Redesigning a nanobody against ThiS

The starting design was a nanobody directed at the thiamine biosynthesis protein ThiS from Cellulophaga. Its structures and binding outcomes, and those of every mutant, are computed predictions rather than assay results.

Target sequence: MISIVVNEKRMGIEENSNVIHLLNHLKATQDGIAVAINSMVISKDFWKYEILFENDVVLIIKATQGG

Starting nanobody: QVQLVESGGGLVQAGGSLRLSCAASGRTFSDYHMGWFRQAQGKEREFVATILATSGTPYYTNSVKGRFTISRDDATNTVYLQMNSLKPEDTAIYYCAAWDSDIIPTDDDDDDGYYWGQGTQVTVSS

This is the structural model for those sequences.
Amino acid sequence: MISIVVNEKRMGIEENSNVIHLLNHLKATQDGIAVAINSMVISKDFWKYEILFENDVVLIIKATQGG
Amino acid sequence: QVQLVESGGGLVQAGGSLRLSCAASGRTFSDYHMGWFRQAQGKEREFVATILATSGTPYYTNSVKGRFTISRDDATNTVYLQMNSLKPEDTAIYYCAAWDSDIIPTDDDDDDGYYWGQGTQVTVSS
Repeated sequence: MISIVVNEKRMGIEENSNVIHLLNHLKATQDGIAVAINSMVISKDFWKYEILFENDVVLIIKATQGG
Repeated sequence: QVQLVESGGGLVQAGGSLRLSCAASGRTFSDYHMGWFRQAQGKEREFVATILATSGTPYYTNSVKGRFTISRDDATNTVYLQMNSLKPEDTAIYYCAAWDSDIIPTDDDDDDGYYWGQGTQVTVSS
């Protein structure tokens, strides 16, 4: 289990988790959001490849206006 | 009443610069993340830059990194976007937004907790 920061709140997640695993863990929508890790935005096509590490800083924000 | 008002958009030649401003009224957003999003014709709105409420840490989408600089002035409740080395692909309506730092967007959220401006047009000619 590793410790990361998501939207300025520390949380634990299993080792070798990728961005998709994180989003599922948080029950976050996967549509119309942006994800950044350590000041780098990760495009949706690469979320499944982006592995999280100890002390990664993750920002999850809405990118599109709903409705 | 809460309002976010963008200004500073316009027409500029490629390689030029613009500075966008977003003034918030109706409440203090010092505890909120603030940022800029853009929507080009025929595309979904995309994230451009944000500056975090607590740390003041800036985040940028990859295509603008090194060219755009976000800053905020909590005393005036204003966020700025300095856009340098503009390219035609930066052409879009730019929207200011503010949101609570704890919000994780979910499909079930009736109130996403985001405040949005009306947008300002930026057009970069080649």

Numbering is sequential along each chain, not by an antibody scheme, and residues belong to the binder unless marked as the target's. Framework residues Phe37 and Phe47, with Trp99 of CDR3, gathered around target Ile61 on a strand. CDR2 reached target Glu8, Ser39 and Leu59, while CDR3 hydrogen-bonded to target Asn7, Thr29 and Lys62. Each mutant was built from and compared with the best design so far, called the reference.

1. H33S/D102Y produced tighter predicted binding and became the reference. In CDR3, Asp102 had made no lasting contact, whereas Tyr102 lay against target Glu8. In CDR1, Ser33 gave up the histidine's faint contacts. Ser55 and Ser101 also gained hydrogen bonds to target Glu8. Removing a negative charge near that glutamate may have helped, although the two edits were not separated.

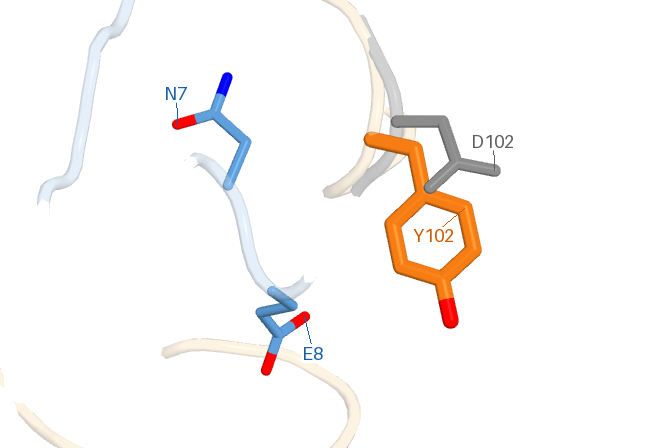
D102Y beside target Asn7 and Glu8, with the old side chain gray, the new one orange and target residues blue. The close-ups each come from a single predicted structure, whose polar contacts are dashed; the discussion ignores those that don't recur across predictions.

2. Carrying Y102N/I104L, the nanobody was predicted to bind more weakly, and the reference stood. Asn102 lost the ring's contact with target Glu8 and only grazed target Lys9. In CDR3, Leu104 exchanged target Ala28 for Ile60, and neighboring Ile103 lost its backbone hydrogen bond to target Asn7. Either edit could have unsettled the loop.

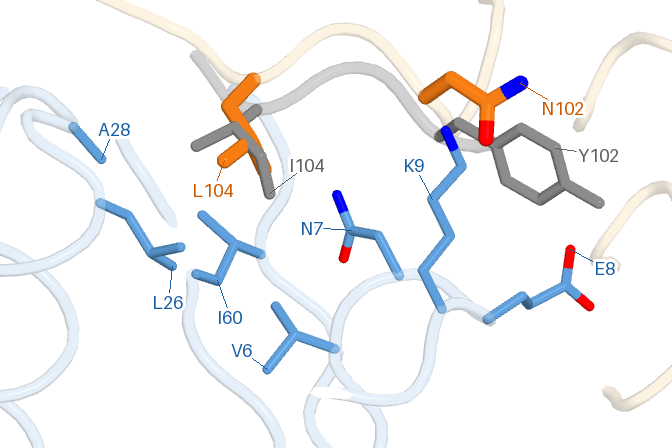
Y102N/I104L among target Asn7, Glu8, Lys9, Leu26, Ala28 and Ile60.

3. When S101G was applied, modelled binding stayed about the same, and the edit was not kept. This CDR3 position lost its hydrogen bond and packing with target Glu8, but the glycine backbone bonded to target Asn7, perhaps in compensation.

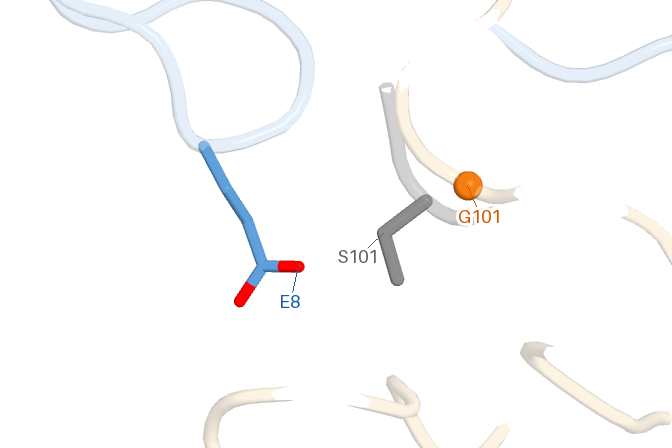
S101G beside target Glu8.

4. Y59V gave tighter predicted binding and was carried forward. In CDR2, the smaller valine kept contact with target Ser39 and Leu59 but released target Ala36. Elsewhere, Asp112 reached target Lys62 and Tyr114 reached target Ile61, while Ser55 lost its bond to target Glu8. A compact hydrophobic group may have let the nanobody settle more closely.

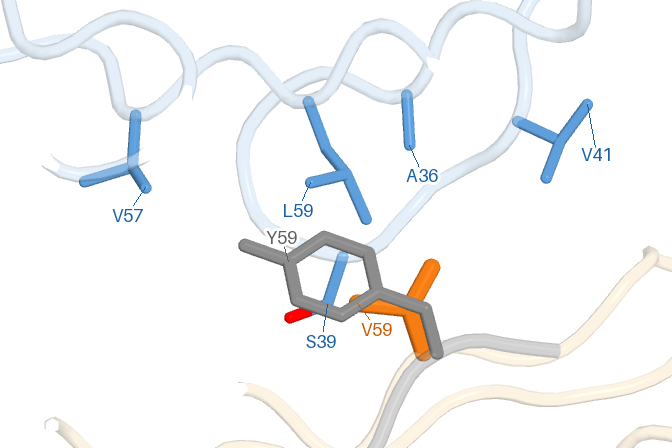
Y59V facing target Ala36, Ser39 and Leu59.

5. With V59Y/T106S, the nanobody was expected to bind more weakly than the reference, which was retained. Tyr59 recovered target Ala36 and Ser55 bonded again to target Glu8, but Tyr114 left target Ile61. Position 106 in CDR3 remained peripheral. This near reversal of mutant 4 suggested that the tyrosine was responsible.

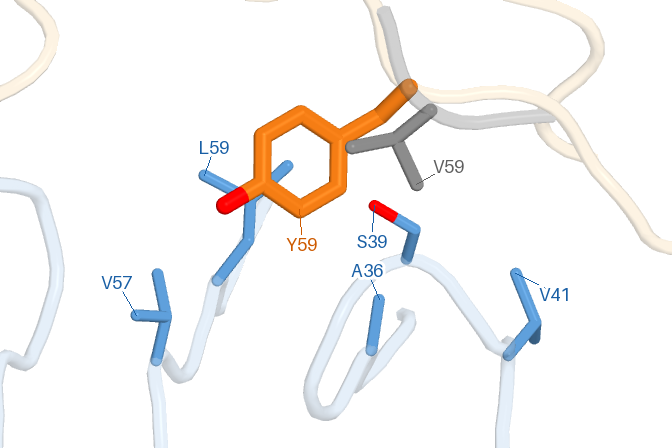
V59Y facing target Ala36, Ser39 and Leu59.

6. When T54S/P58T was applied to CDR2, predicted binding strengthened, giving a new reference. Ser54 kept a hydrogen bond to target Glu8 without threonine's packing or backbone bond. Thr58, like the proline, only brushed target Ser39, and Lys65 lost its bond to that residue. These losses did not explain the gain.

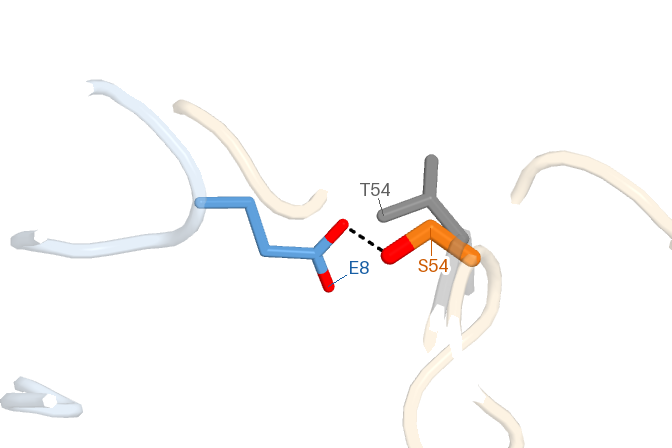
T54S beside target Glu8.

7. S33N yielded tighter computed binding and joined the reference. Asparagine, like serine, hardly reached target Glu8. Farther away, framework Arg45 gained contact with target Ala63 and a hydrogen bond to target Gln65, while Thr50 left target Ile61. The benefit was presumably indirect.

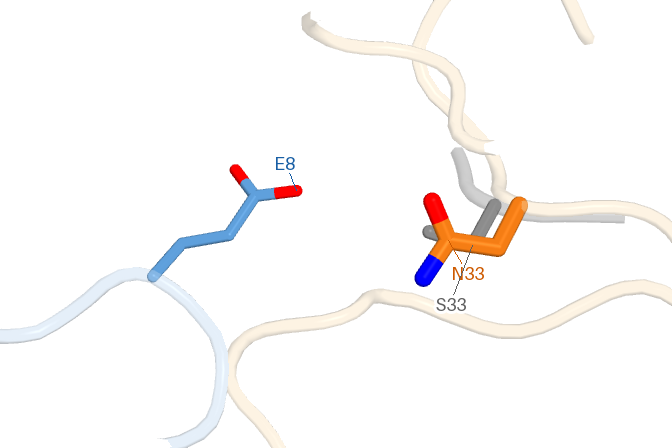
S33N near target Glu8.

8. Bearing Y102D/I103V, the nanobody was a weaker predicted binder, and both edits were dropped. Tyr102, which by now rested against target Lys9, gave way to an aspartate with no persistent partner. Val103 preserved the backbone bond to target Asn7, so the missing ring was the more visible change.

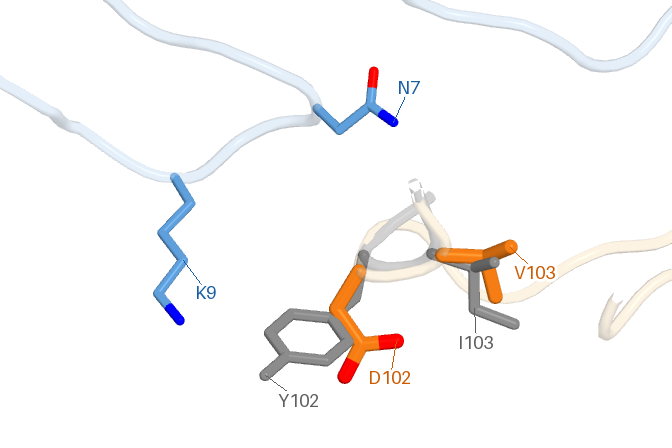
Y102D/I103V near target Asn7 and Lys9.

9. When I103G was applied, modelled binding weakened greatly, and the reference stood. The backbone bond from position 103 to target Asn7 disappeared, as did the bond from Arg45 to target Gln65, although Tyr102 gained one to target Glu8. Glycine allows a backbone much more freedom, so the branched side chain had probably held the loop in its binding shape.

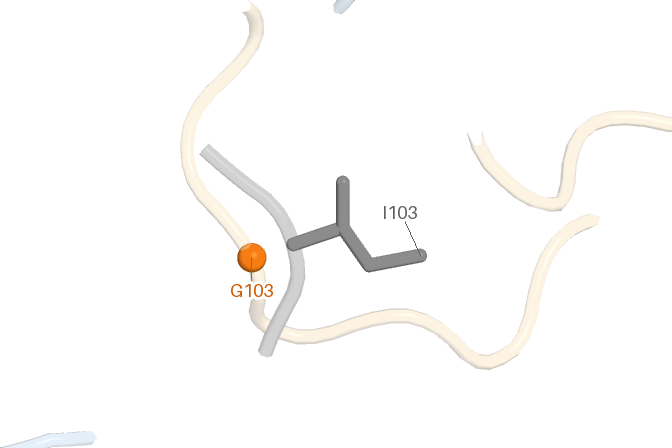
I103G, with no target residue close enough to be drawn.

10. T58P/Y102E produced weaker predicted binding and was discarded. Pro58 skimmed target Ser39 as threonine had, and Glu102 still lay against target Lys9. The contacts left the decline unexplained, but placing an acid beside the lysine did not rescue this pair.

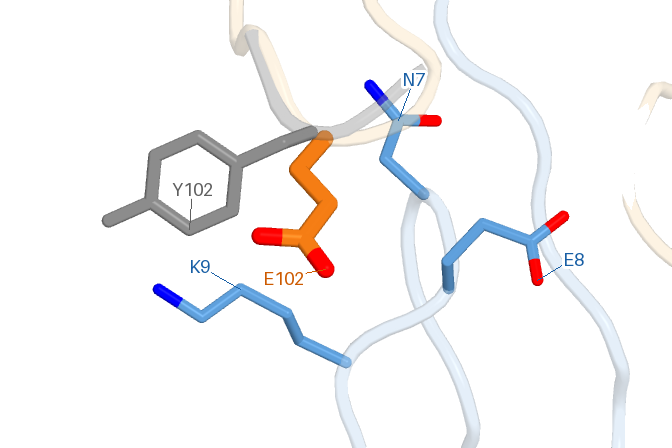
Y102E near target Asn7, Glu8 and Lys9.

11. Carrying L52Y/P105Y, the nanobody was predicted to bind far more weakly and was set aside. In the reference, Leu52 of CDR2 touched target Leu59, while Pro105 of CDR3 nestled among target Ile33, Ile60 and Lys62 and shared a backbone hydrogen bond with target Thr29. The mutant could not be placed reliably, so its contacts were unknown. Crowding by either large ring was plausible.

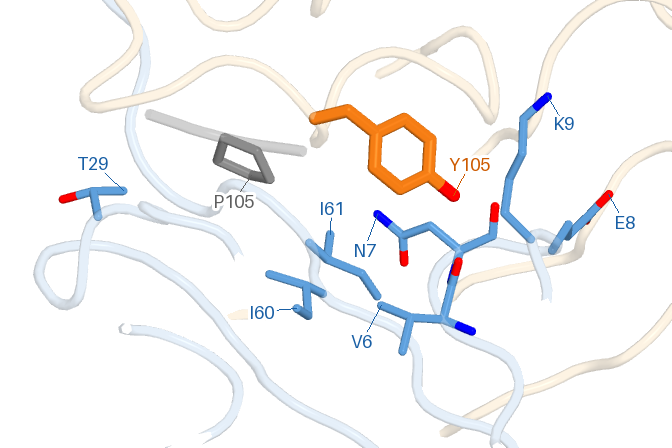
P105Y laid onto the earlier design's pose, near target Thr29, Ile60 and Ile61.

12. When S54I/I104Y was applied, computed binding fell sharply, and neither edit was kept. Ile54 put a hydrocarbon against the charged target Glu8, where serine had offered a hydrogen bond. Tyr104 bonded to the backbone of target Leu26 and reached target Ile60 but left target Asn7. Framework contacts also shifted, with Phe47 leaving target Ala34, which suggested that added bulk had displaced the nanobody.

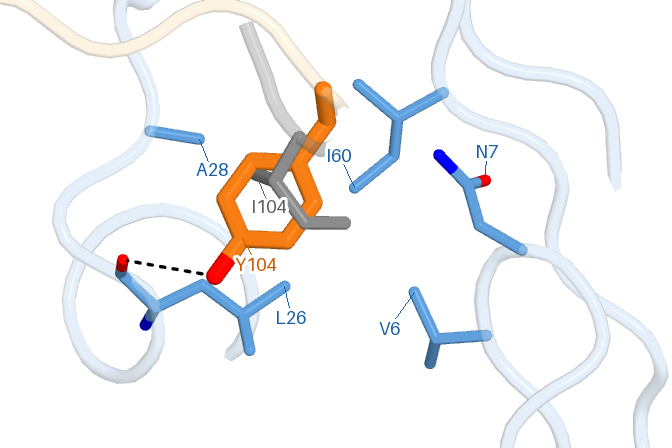
I104Y among target Asn7, Leu26, Ala28 and Ile60.

13. Y102D alone gave weaker predicted binding, so tyrosine stayed. Aspartate still touched target Lys9, yet this edit was sufficient for a decline without the I103V of mutant 8. A broad ring probably covers the lysine's hydrocarbon stem better than a small polar group, and an acid may also be repelled by target Glu8.

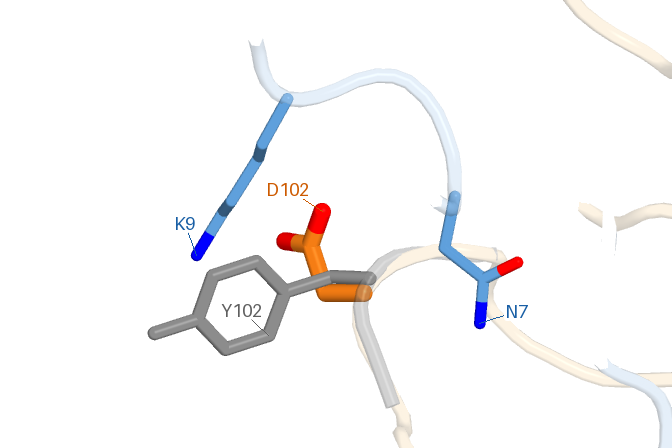
Y102D near target Asn7 and Lys9.

14. With L52I/P105F, the nanobody was expected to bind less well, and the reference held. Ile52 maintained contact with target Leu59. Phe105 retained target Ile60 and Lys62 but lost target Ile33 and the backbone bond to target Thr29. Asp107 also lost its bond to that threonine, as though the ring had pushed the loop away.

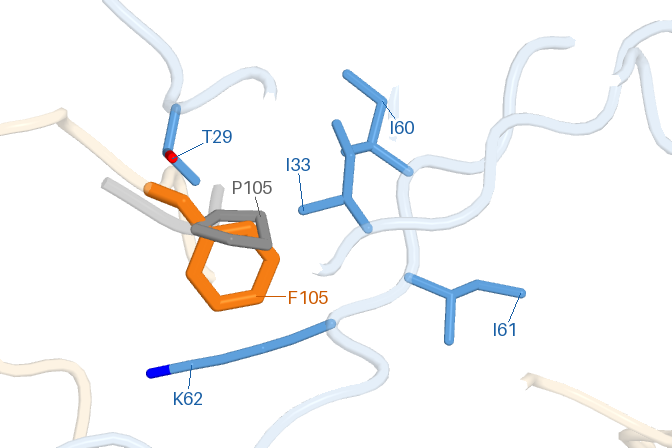
P105F among target Thr29, Ile33, Ile60 and Lys62.

15. When S54T/P105Q was applied, predicted binding weakened, and the mutant was dropped. Thr54 kept the hydrogen bond to target Glu8 and added packing. Gln105 preserved the backbone bond to target Thr29 but lost proline's packing with target Ile33, Ile60 and Lys62. A flexible polar chain seemed poorly suited to that largely hydrophobic site, though Thr54 may have contributed.

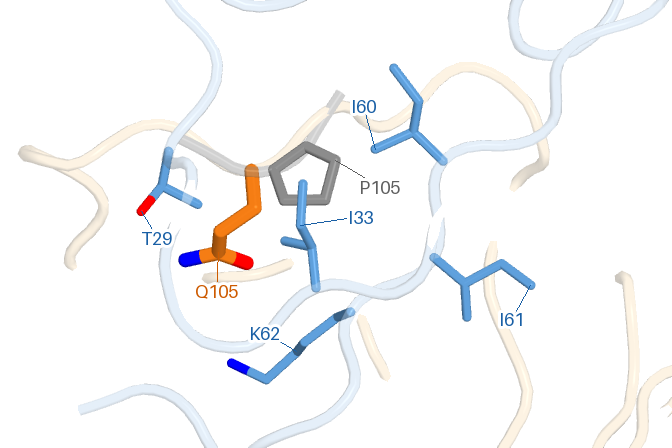
P105Q among target Thr29, Ile33, Ile60 and Lys62.

16. L52M/Y102N led to weaker modelled binding and was not retained. Met52 kept target Leu59 and added target Glu8, whereas Asn102 made only glancing contact with target Asn7 and Lys9. The decline matched the other replacements of Tyr102, leaving methionine's own effect uncertain.

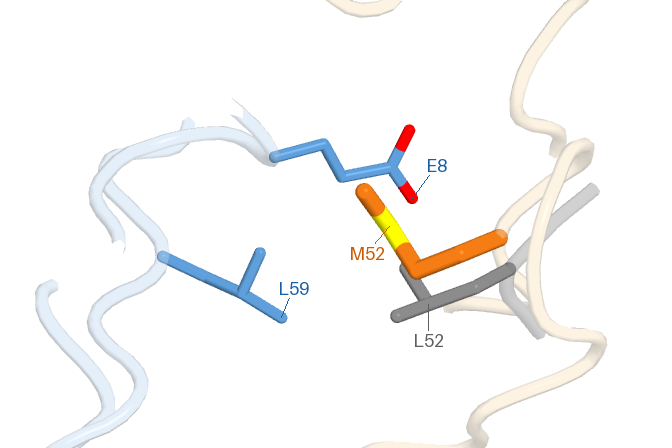
L52M beside target Glu8 and Leu59.

17. Carrying T106S, the nanobody was predicted to bind about as well as the reference, which stayed in place. Both side chains only skirted target Lys27 and Thr29. Arg45 lost its bond to target Gln65 and Asp112 its packing with target Lys62, without evident cost. This supported Tyr59 as the cause of the decline in mutant 5.

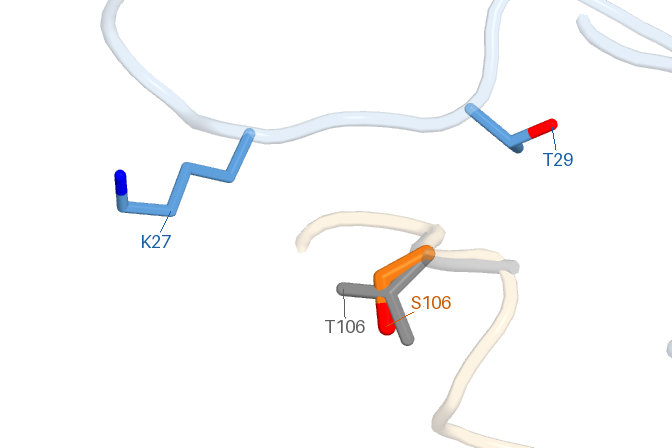
T106S near target Lys27 and Thr29.

The best design was mutant 7, which differed from the start by H33N/T54S/P58T/Y59V/D102Y. It was predicted to bind far better than the start, with a confidently modelled interface.

Final nanobody: QVQLVESGGGLVQAGGSLRLSCAASGRTFSDYNMGWFRQAQGKEREFVATILASSGTTVYTNSVKGRFTISRDDATNTVYLQMNSLKPEDTAIYYCAAWDSYIIPTDDDDDDGYYWGQGTQVTVSS

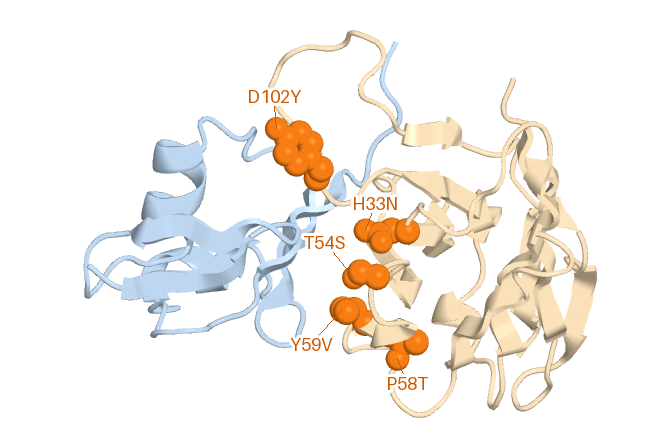
The final complex, with the target pale blue, the binder pale orange and side chains that differ from the start as orange spheres.

The predictions favored a binder that surrounded target Ile61 with aromatic side chains, here Phe37, Phe47 and Trp99, and met target Lys62 with Tyr114 and a salt bridge from Asp112, although none of these positions was varied. In CDR3 they favored tyrosine at 102 against target Lys9, a shape-holding residue such as isoleucine at 103 for the backbone bond to target Asn7, isoleucine at 104 against target Leu26 and Ala28, and compact proline at 105 beside target Thr29, Ile33 and Ile60. In CDR2 they favored small side chains, with serine at 54 bonding to target Glu8 and valine at 59 against target Ser39. Asparagine was preferred to serine at 33, while 101 and 106 tolerated smaller residues. The predictions argued against acids or asparagine at 102, glycine at 103 and tyrosine at 59. Large rings at 52, 104 or 105, isoleucine at 54 and glutamine at 105 also looked unfavorable, though these were tested only in pairs.